# Designing a minibinder for an acyl-CoA dehydrogenase

The target is an acyl-CoA dehydrogenase from a Myxococcales bacterium.

Target sequence: MSSEHDISPLARRCERLADDLLIIASESPALDAPPQVVALYGKLREAVAERTGEAPLFAVPRFGAGGGGTYGELALFAGQLAEVSATHAPG

Starting binder: DIMKLYLFLLYYLEIRSTIDDVKMSIERKESESIIEPYINLVKDLQKDFEDAYKEIKDDEEHKEIIKEIYEEYKKLMKKYEELLEKDQ

Predicted complex (target, then binder):
Amino acid sequence: MSSEHDISPLARRCERLADDLLIIASESPALDAPPQVVALYGKLREAVAERTGEAPLFAVPRFGAGGGGTYGELALFAGQLAEVSATHAPG
Amino acid sequence: DIMKLYLFLLYYLEIRSTIDDVKMSIERKESESIIEPYINLVKDLQKDFEDAYKEIKDDEEHKEIIKEIYEEYKKLMKKYEELLEKDQ
Repeated sequence: MSSEHDISPLARRCERLADDLLIIASESPALDAPPQVVALYGKLREAVAERTGEAPLFAVPRFGAGGGGTYGELALFAGQLAEVSATHAPG
Repeated sequence: DIMKLYLFLLYYLEIRSTIDDVKMSIERKESESIIEPYINLVKDLQKDFEDAYKEIKDDEEHKEIIKEIYEEYKKLMKKYEELLEKDQ
């Protein structure tokens, strides 16, 4: 249990967020995501970074105070989180 | 307003996705320390979902889809609570 790295559930979570954001982005890709959506993305990014370190996430942004993105952008970035999480998940 | 509707929809989708993850973790017999954060996430999302609902419940333009989502959410939560009781 406490093997320190259980990325499989995290990878699934990232993938599902990406899929959920894509549903909205298919209708309104350029609509700015509200802070609550940015926070959801941010929590997952930090969880992935805790498992993988920052090096695999060099192209996956962190949003600071006042930062954010559109639903289309966050869907893309959440997909990148899912891919990083999956490639660091033990088989 | 469309921004509020999409936030409401996203919270529903996130609850559904997180519950699916809890179901999978139980099926895979993963430990409580792996499952518990997702159970807590469902609780947090449920609070956010109910708040988002309060913001859009009087939206006449989208009232039918809002009602459908809320009804599906109630069904989902009932099945989820039964799942948690069975796992005890």

All structures and binding outcomes here are model predictions, not measurements.

1. The first variant changes tyrosine 38 to phenylalanine and leucine 41 to isoleucine, both in the binder's second helix. Their earlier contacts are unknown, since the starting design has no reliable placement on the target. Keep, cut or indifferent? Result: Keep; predicted binding improves greatly, making this the best design so far. Phe38 rests against target Pro9, and Ile41 grazes target Arg13. Shedding the hydroxyl may suit the nonpolar proline ring, though neither replacement is tested alone.

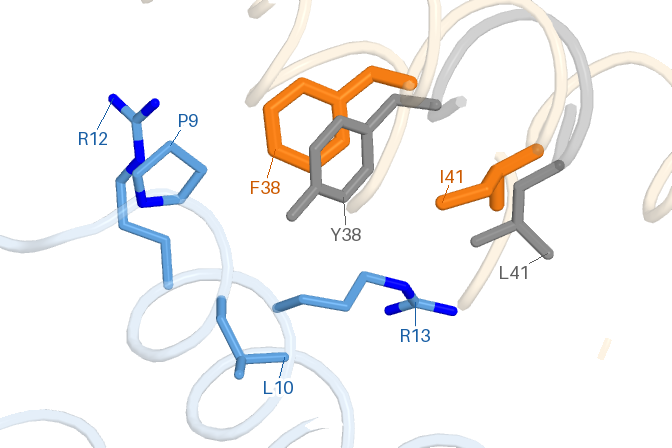
Tyrosine 38 to phenylalanine and leucine 41 to isoleucine near target Pro9 and Arg13, with old side chains gray, new ones orange and target residues blue. Here and below, any dashes link polar atoms that lie close in one sampled model; the text follows the consensus of the predictions, so the two can differ.

2. In the first helix, leucine 10 to phenylalanine comes with threonine 18 to serine. Leu10 touches target Asp20, Leu21, Ile24 and Val37; Thr18 has no lasting contact. Does this variant bind more tightly than the best design so far? Result: Yes, more tightly in the model, and both replacements stay. Phe10 reaches target Leu17 and Leu40 as well as Leu21, Ile24 and Val37, while Ser18 remains free. The ring plausibly fills this hydrophobic patch better.

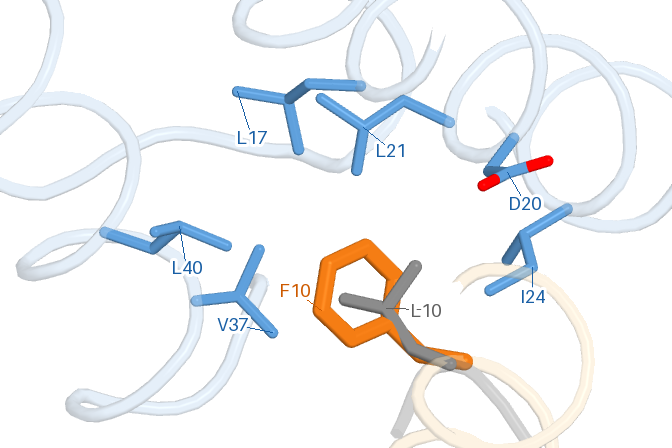
Leucine 10 to phenylalanine among target Leu17, Leu21, Ile24, Val37 and Leu40.

3. Binder Leu13, in the first helix, lies against target Asp20, Ile23 and Ile24. How does leucine 13 to alanine affect the favourability of binding? Result: It is predicted to fall sharply, and the variant is dropped. Ala13 only brushes target Asp20. A methyl group is probably too short to cover the isoleucines.

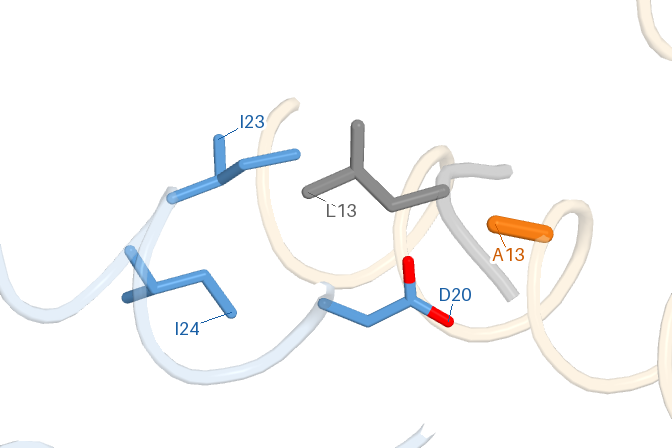
Leucine 13 to alanine beside target Asp20, Ile23 and Ile24.

4. This variant combines leucine 13 to arginine, glutamate 30 to aspartate and proline 37 to phenylalanine. Leu13 covers the patch just described, loop residue Glu30 pairs with target Arg12 near the like-charged Asp6, and second-helix Pro37 has no stable contact. Is this likely to hurt the interaction? Result: No, it should help, and all three are carried forward. The binder shifts, and Phe37 settles against target Leu10, Lys43, Leu44 and Ala47. Arg13 still reaches target Asp20 and Ile23, while Asp30 skims target His5 and Pro9. New aromatic packing and removal of a helix-straining proline could both contribute.

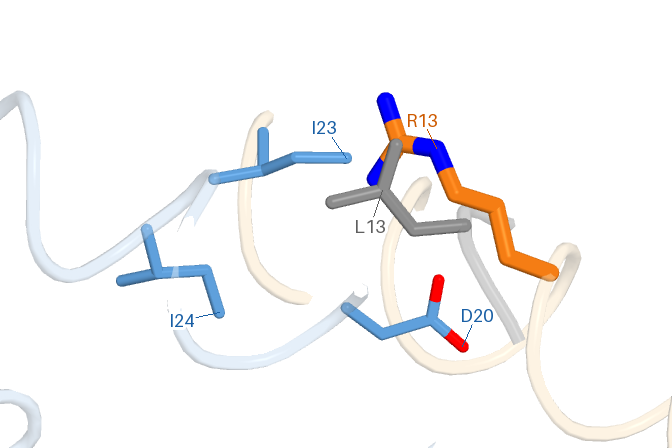
Leucine 13 to arginine beside target Asp20, Ile23 and Ile24.

5. Consider serine 33 to histidine, isoleucine 34 to valine and phenylalanine 38 to leucine. These second-helix residues respectively hydrogen-bond to target Arg51, touch target Asp6 and Leu10, and cover target Pro9, Leu10 and Arg13. Is binding raised, lowered or preserved? Result: Predicted binding is roughly preserved, and the variant is not adopted. His33 retains the hydrogen bond. Leu38 keeps only target Arg13, but Val34 adds target Pro9, perhaps compensating.

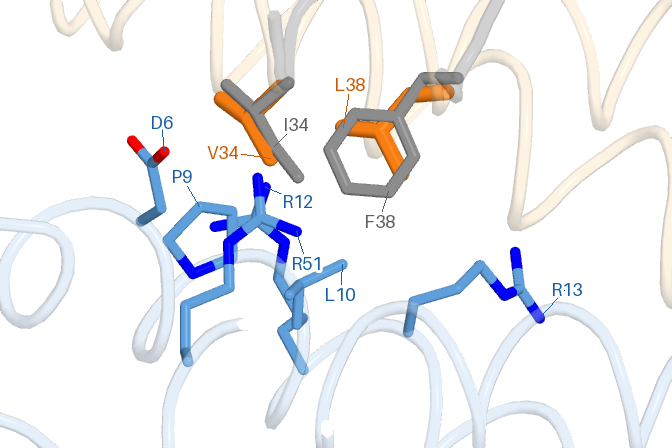
Isoleucine 34 to valine and phenylalanine 38 to leucine near target Asp6, Pro9, Leu10 and Arg13.

6. The first helix receives methionine 3 to asparagine, phenylalanine 10 to serine and glutamate 14 to lysine. Met3 touches target Ser28 and Leu31, Phe10 fills the hydrophobic patch, and Glu14 forms a salt bridge with target Arg13. Is the interaction likely to be reinforced? Result: No, it is likely badly undermined, and the variant is discarded. The model finds no dependable binding position. Lost hydrophobic bulk and a reversed charge are both plausible causes.

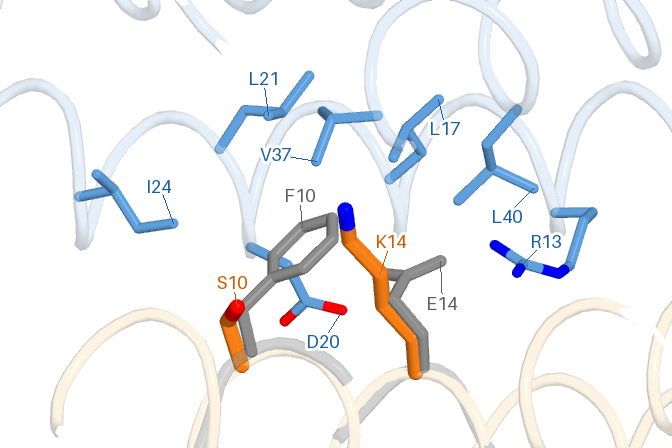
Phenylalanine 10 to serine and glutamate 14 to lysine, overlaid on the earlier design's pose near target Arg13, Leu17, Ile24 and Leu40.

7. Next come serine 17 to arginine and aspartate 20 to glutamate, in the first helix. Ser17 lightly touches target Arg16 and Asp20; the binder's Asp20 has no steady partner. Keep, cut or indifferent? Result: Cut; predicted binding worsens. Arg17 pairs with target Asp20, and Glu20 with target Arg16. However, Arg17 also crowds the positive charge of target Arg16, which may outweigh these salt bridges.

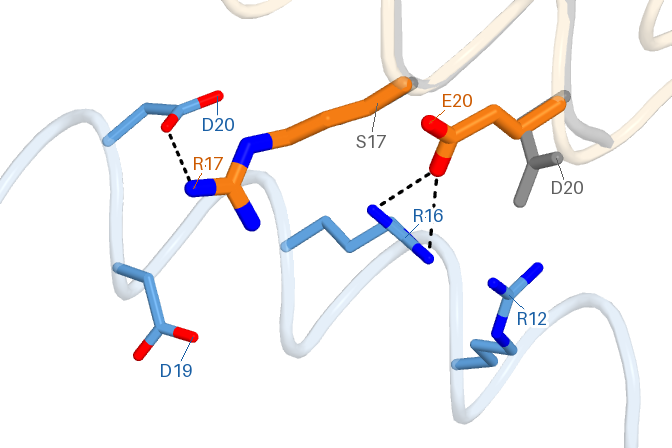
Serine 17 to arginine and aspartate 20 to glutamate near target Arg16 and Asp20.

8. Binder Ile34 rests on target Asp6 and Leu10, and Phe37 on target Leu10, Lys43, Leu44 and Ala47. With isoleucine 34 to arginine and phenylalanine 37 to tyrosine, is binding tighter? Result: No, it is predicted to be much weaker, so both are left behind. The binder can no longer be placed reliably. Both replacements bring polar groups toward target Leu10, which may disrupt its nonpolar packing.

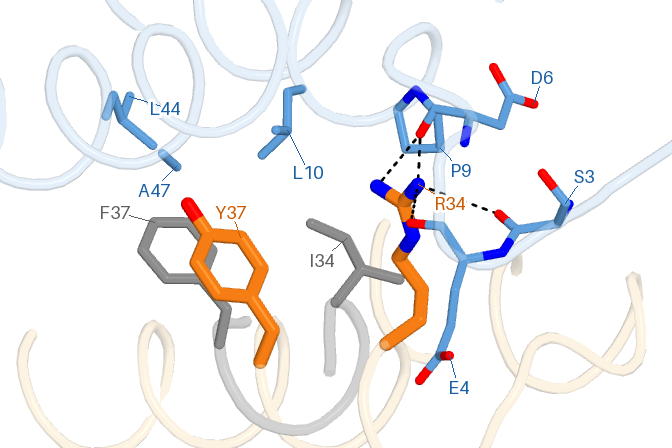
Isoleucine 34 to arginine and phenylalanine 37 to tyrosine near target Asp6, Leu10, Leu44 and Ala47.

9. Binder Leu7, in the first helix, sits against Pro34 in a target loop. What does leucine 7 to tyrosine do to the favourability of binding? Result: It goes down in the prediction, so leucine stays. Tyr7 keeps target Pro34 and adds Val37, so the contacts do not explain the decline.

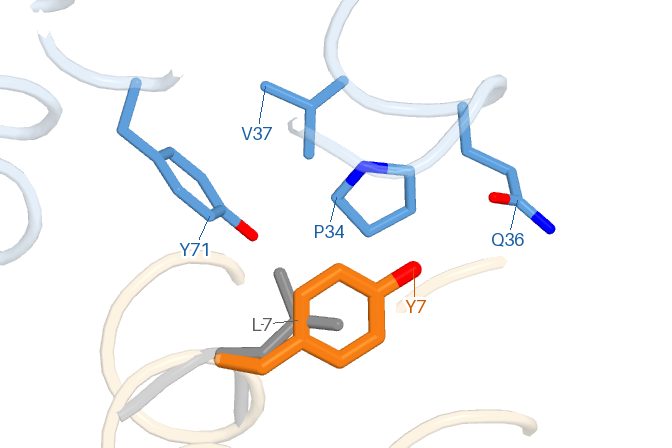
Leucine 7 to tyrosine near target Pro34 and Val37.

10. This variant pairs arginine 13 to glutamate with glutamate 14 to tryptophan. Binder Arg13 lies on target Asp20 and Ile23; Glu14 bridges to target Arg13 and touches Leu17, Asp20 and Leu40. Is the pair likely to hurt the interaction? Result: Yes, it likely hurts a great deal and is rejected. Glu13 pairs with target Arg16 instead, leaving Ile23. Trp14 packs broadly and hydrogen-bonds to target Asp20, but cannot form the salt bridge. Binder Phe10 also loses target Leu21, suggesting that the surrounding fit is disturbed.

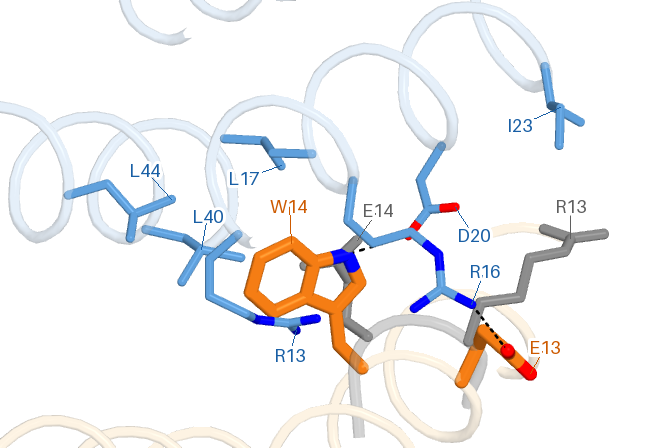
Arginine 13 to glutamate and glutamate 14 to tryptophan near target Arg13, Arg16, Asp20 and Ile23.

11. Consider leucine 7 to arginine, tyrosine 11 to leucine and arginine 28 to isoleucine, along the first helix. The old residues respectively touch target Pro34, touch target Val37 and hydrogen-bond to target His5. Does binding rise, fall or hold? Result: Computed binding falls steeply, and none is kept. Arg7 stays on target Pro34, Leu11 loses Val37, and Ile28 trades the hydrogen bond for packing on Pro9. Any of these could contribute.

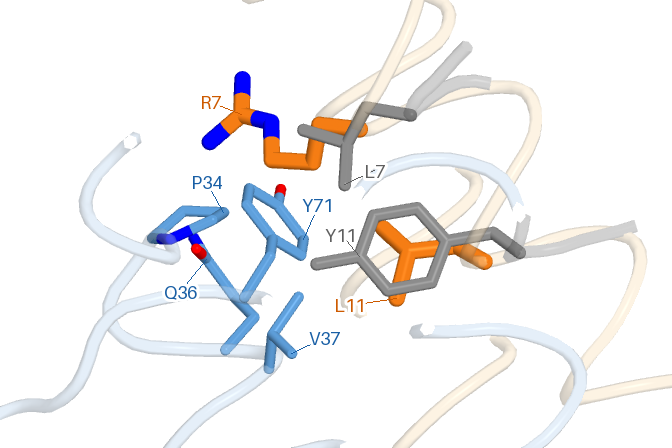
Leucine 7 to arginine and tyrosine 11 to leucine near target Pro34 and Val37.

12. The second helix receives phenylalanine 37 to tyrosine and aspartate 44 to glutamate. Phe37 occupies the patch around target Leu44, and Asp44 pairs with target Lys43. Is the interaction likely to be reinforced? Result: No, it is likely left about as is, and the best design so far stands. Tyr37 retains target Leu10, Leu44 and Ala47, and Glu44 keeps the salt bridge. This apparent tolerance of tyrosine points to Arg34 as the likelier problem in variant 8.

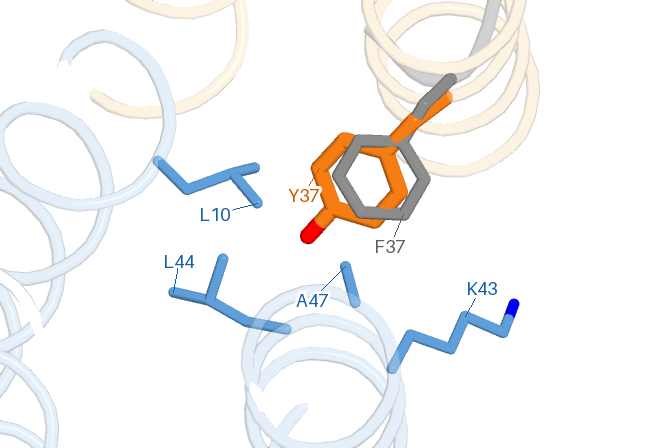
Phenylalanine 37 to tyrosine among target Leu10, Lys43, Leu44 and Ala47.

13. Late in the first helix, Met24 leans on target Arg12 and Arg28 hydrogen-bonds to target His5. For methionine 24 to serine with arginine 28 to valine, is the call keep, cut or indifferent? Result: Cut; modelled binding worsens. Neither new side chain holds a contact, probably because both are too short.

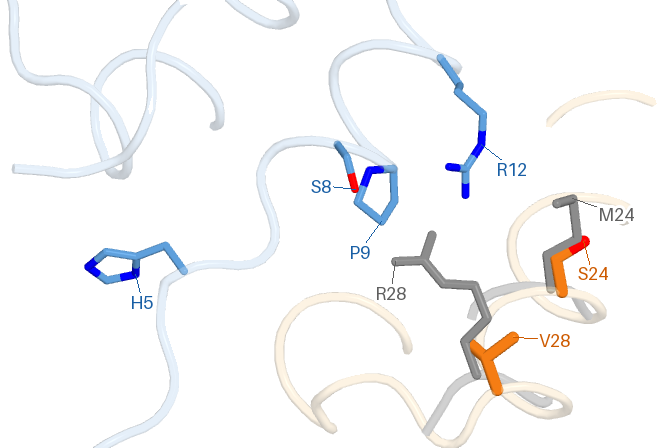
Methionine 24 to serine and arginine 28 to valine near target His5 and Arg12.

14. Binder Ser17 only just reaches target Arg16 and Asp20. Does serine 17 to glutamate give tighter binding? Result: No, predicted binding is about as tight, and serine remains. Glu17 lies along target Arg16 but approaches the negative Asp20, so attraction and repulsion may cancel.

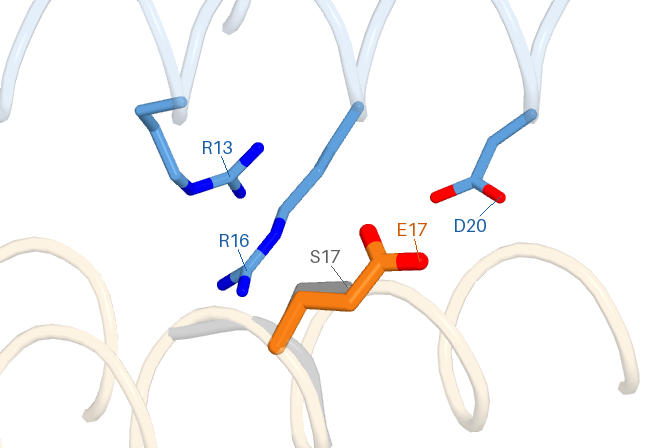
Serine 17 to glutamate near target Arg16 and Asp20.

15. This variant combines tyrosine 11 to leucine, glutamate 14 to methionine and aspartate 48 to leucine. Tyr11 touches target Val37, Glu14 pairs with target Arg13, and second-helix Asp48 meets target Gln36. How is the favourability of binding affected? Result: It drops sharply in the model, and the variant is set aside. Leu48 keeps its contact, but Leu11 again misses target Val37. Met14 loses the salt bridge and merely brushes target Leu17, Asp20 and Leu40. The losses at binder positions 11 and 14 are the likelier causes.

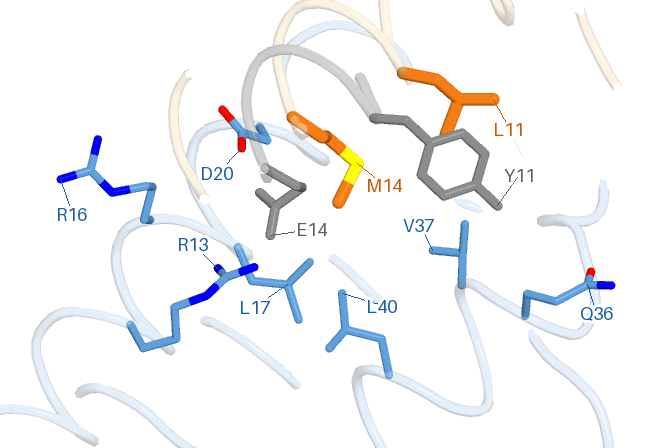
Tyrosine 11 to leucine and glutamate 14 to methionine near target Arg13, Leu17, Val37 and Leu40.

16. Here the replacements are methionine 3 to isoleucine, phenylalanine 37 to methionine and aspartate 44 to glutamate. Met3 touches target Ser28 and Leu31, Phe37 covers the patch around target Leu44, and Asp44 pairs with target Lys43. Are they likely to hurt? Result: Yes, weaker binding is expected, and they are dropped. Ile3 loses target Ser28, while Met37 and Glu44 keep their partners. Binder Phe10 and Glu14 both leave target Leu40. Flexible methionine may seat the helix less firmly than a ring, though it is not tested alone.

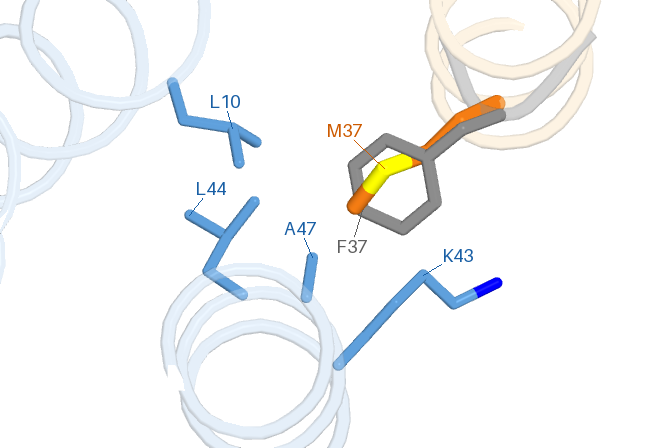
Phenylalanine 37 to methionine among target Leu10, Lys43, Leu44 and Ala47.

17. Consider valine 22 to isoleucine in the first helix and glutamate 60 to lysine in a loop, where neither old residue steadily contacts the target. Is binding raised, lowered or preserved? Result: Predicted binding is essentially preserved, and neither is adopted. Both new residues also stay off the interface, which probably explains the flat outcome.

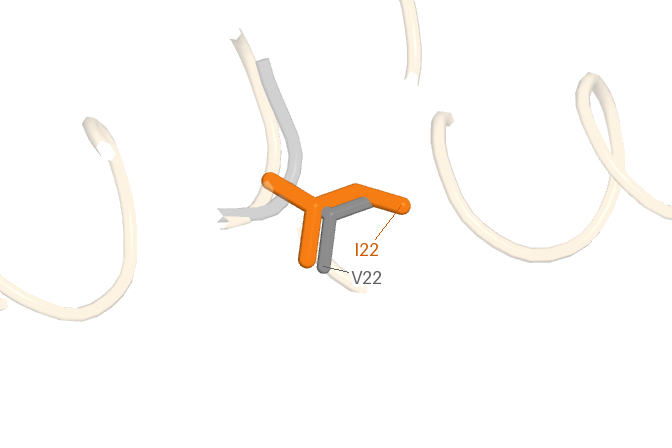
Valine 22 to isoleucine, with no target residue close enough to draw.

18. Binder Asp21, in the first helix, forms salt bridges with target Arg12 and Arg13. Is aspartate 21 to valine likely to reinforce the interaction? Result: Yes, it is likely reinforced, and the replacement is kept. Val21 packs against both arginines and target Pro9, which binder Met24 and Arg28 now also reach. Covering the proline and the arginines' nonpolar stems may be worth more than charge pairs that compete with water.

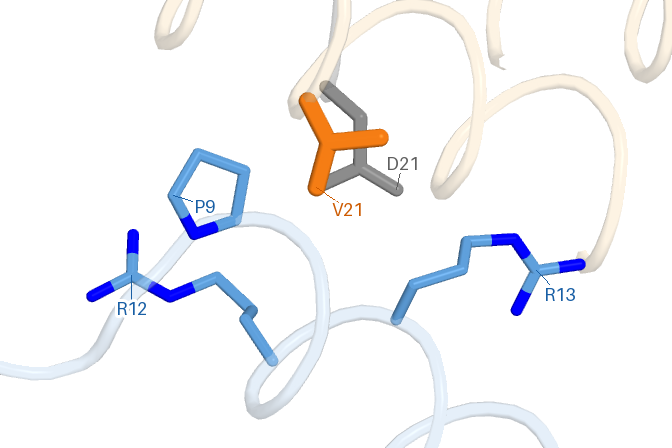
Aspartate 21 to valine beside target Pro9, Arg12 and Arg13.

The best design overall carries the replacements from variants 1, 2, 4 and 18. It has a confidently modelled interface and is predicted to bind far better than the start.

Final binder: DIMKLYLFLFYYREIRSSIDVVKMSIERKDSESIIEFFINIVKDLQKDFEDAYKEIKDDEEHKEIIKEIYEEYKKLMKKYEELLEKDQ

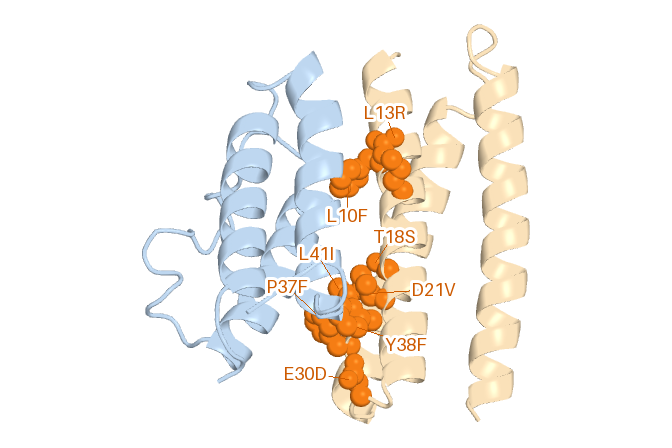
The final complex, with the target pale blue, the binder pale orange and side chains that differ from the start shown as orange spheres.

## What the predictions favor

The predictions favor a largely nonpolar face spread across two binder helices, although most replacements are tested only in groups. Binder Phe10 fills the patch formed by target Leu17, Leu21, Ile24 and Val37, flanked by Leu7 on target Pro34 and Tyr11 on target Val37. An aromatic ring at binder position 37 suits target Leu44 and Ala47. Around target Pro9, the favored binder residues are hydrophobic: Val21, Met24 and Phe38.

Binder position 13 appears to need a long side chain that reaches target Ile23, such as leucine or arginine, with arginine also pairing with target Asp20. Acidic residues at binder positions 14 and 44 complement target Arg13 and Lys43.

The predictions argue against alanine at binder position 13 and tyrosine at 7. Less directly, they discourage shrinking positions 10, 11, 24 or 28, removing the acid at 14, and placing arginine at 17 or 34. Extra salt bridges do not guarantee better predicted binding, and beside target Pro9 a small hydrophobic residue is favored over them.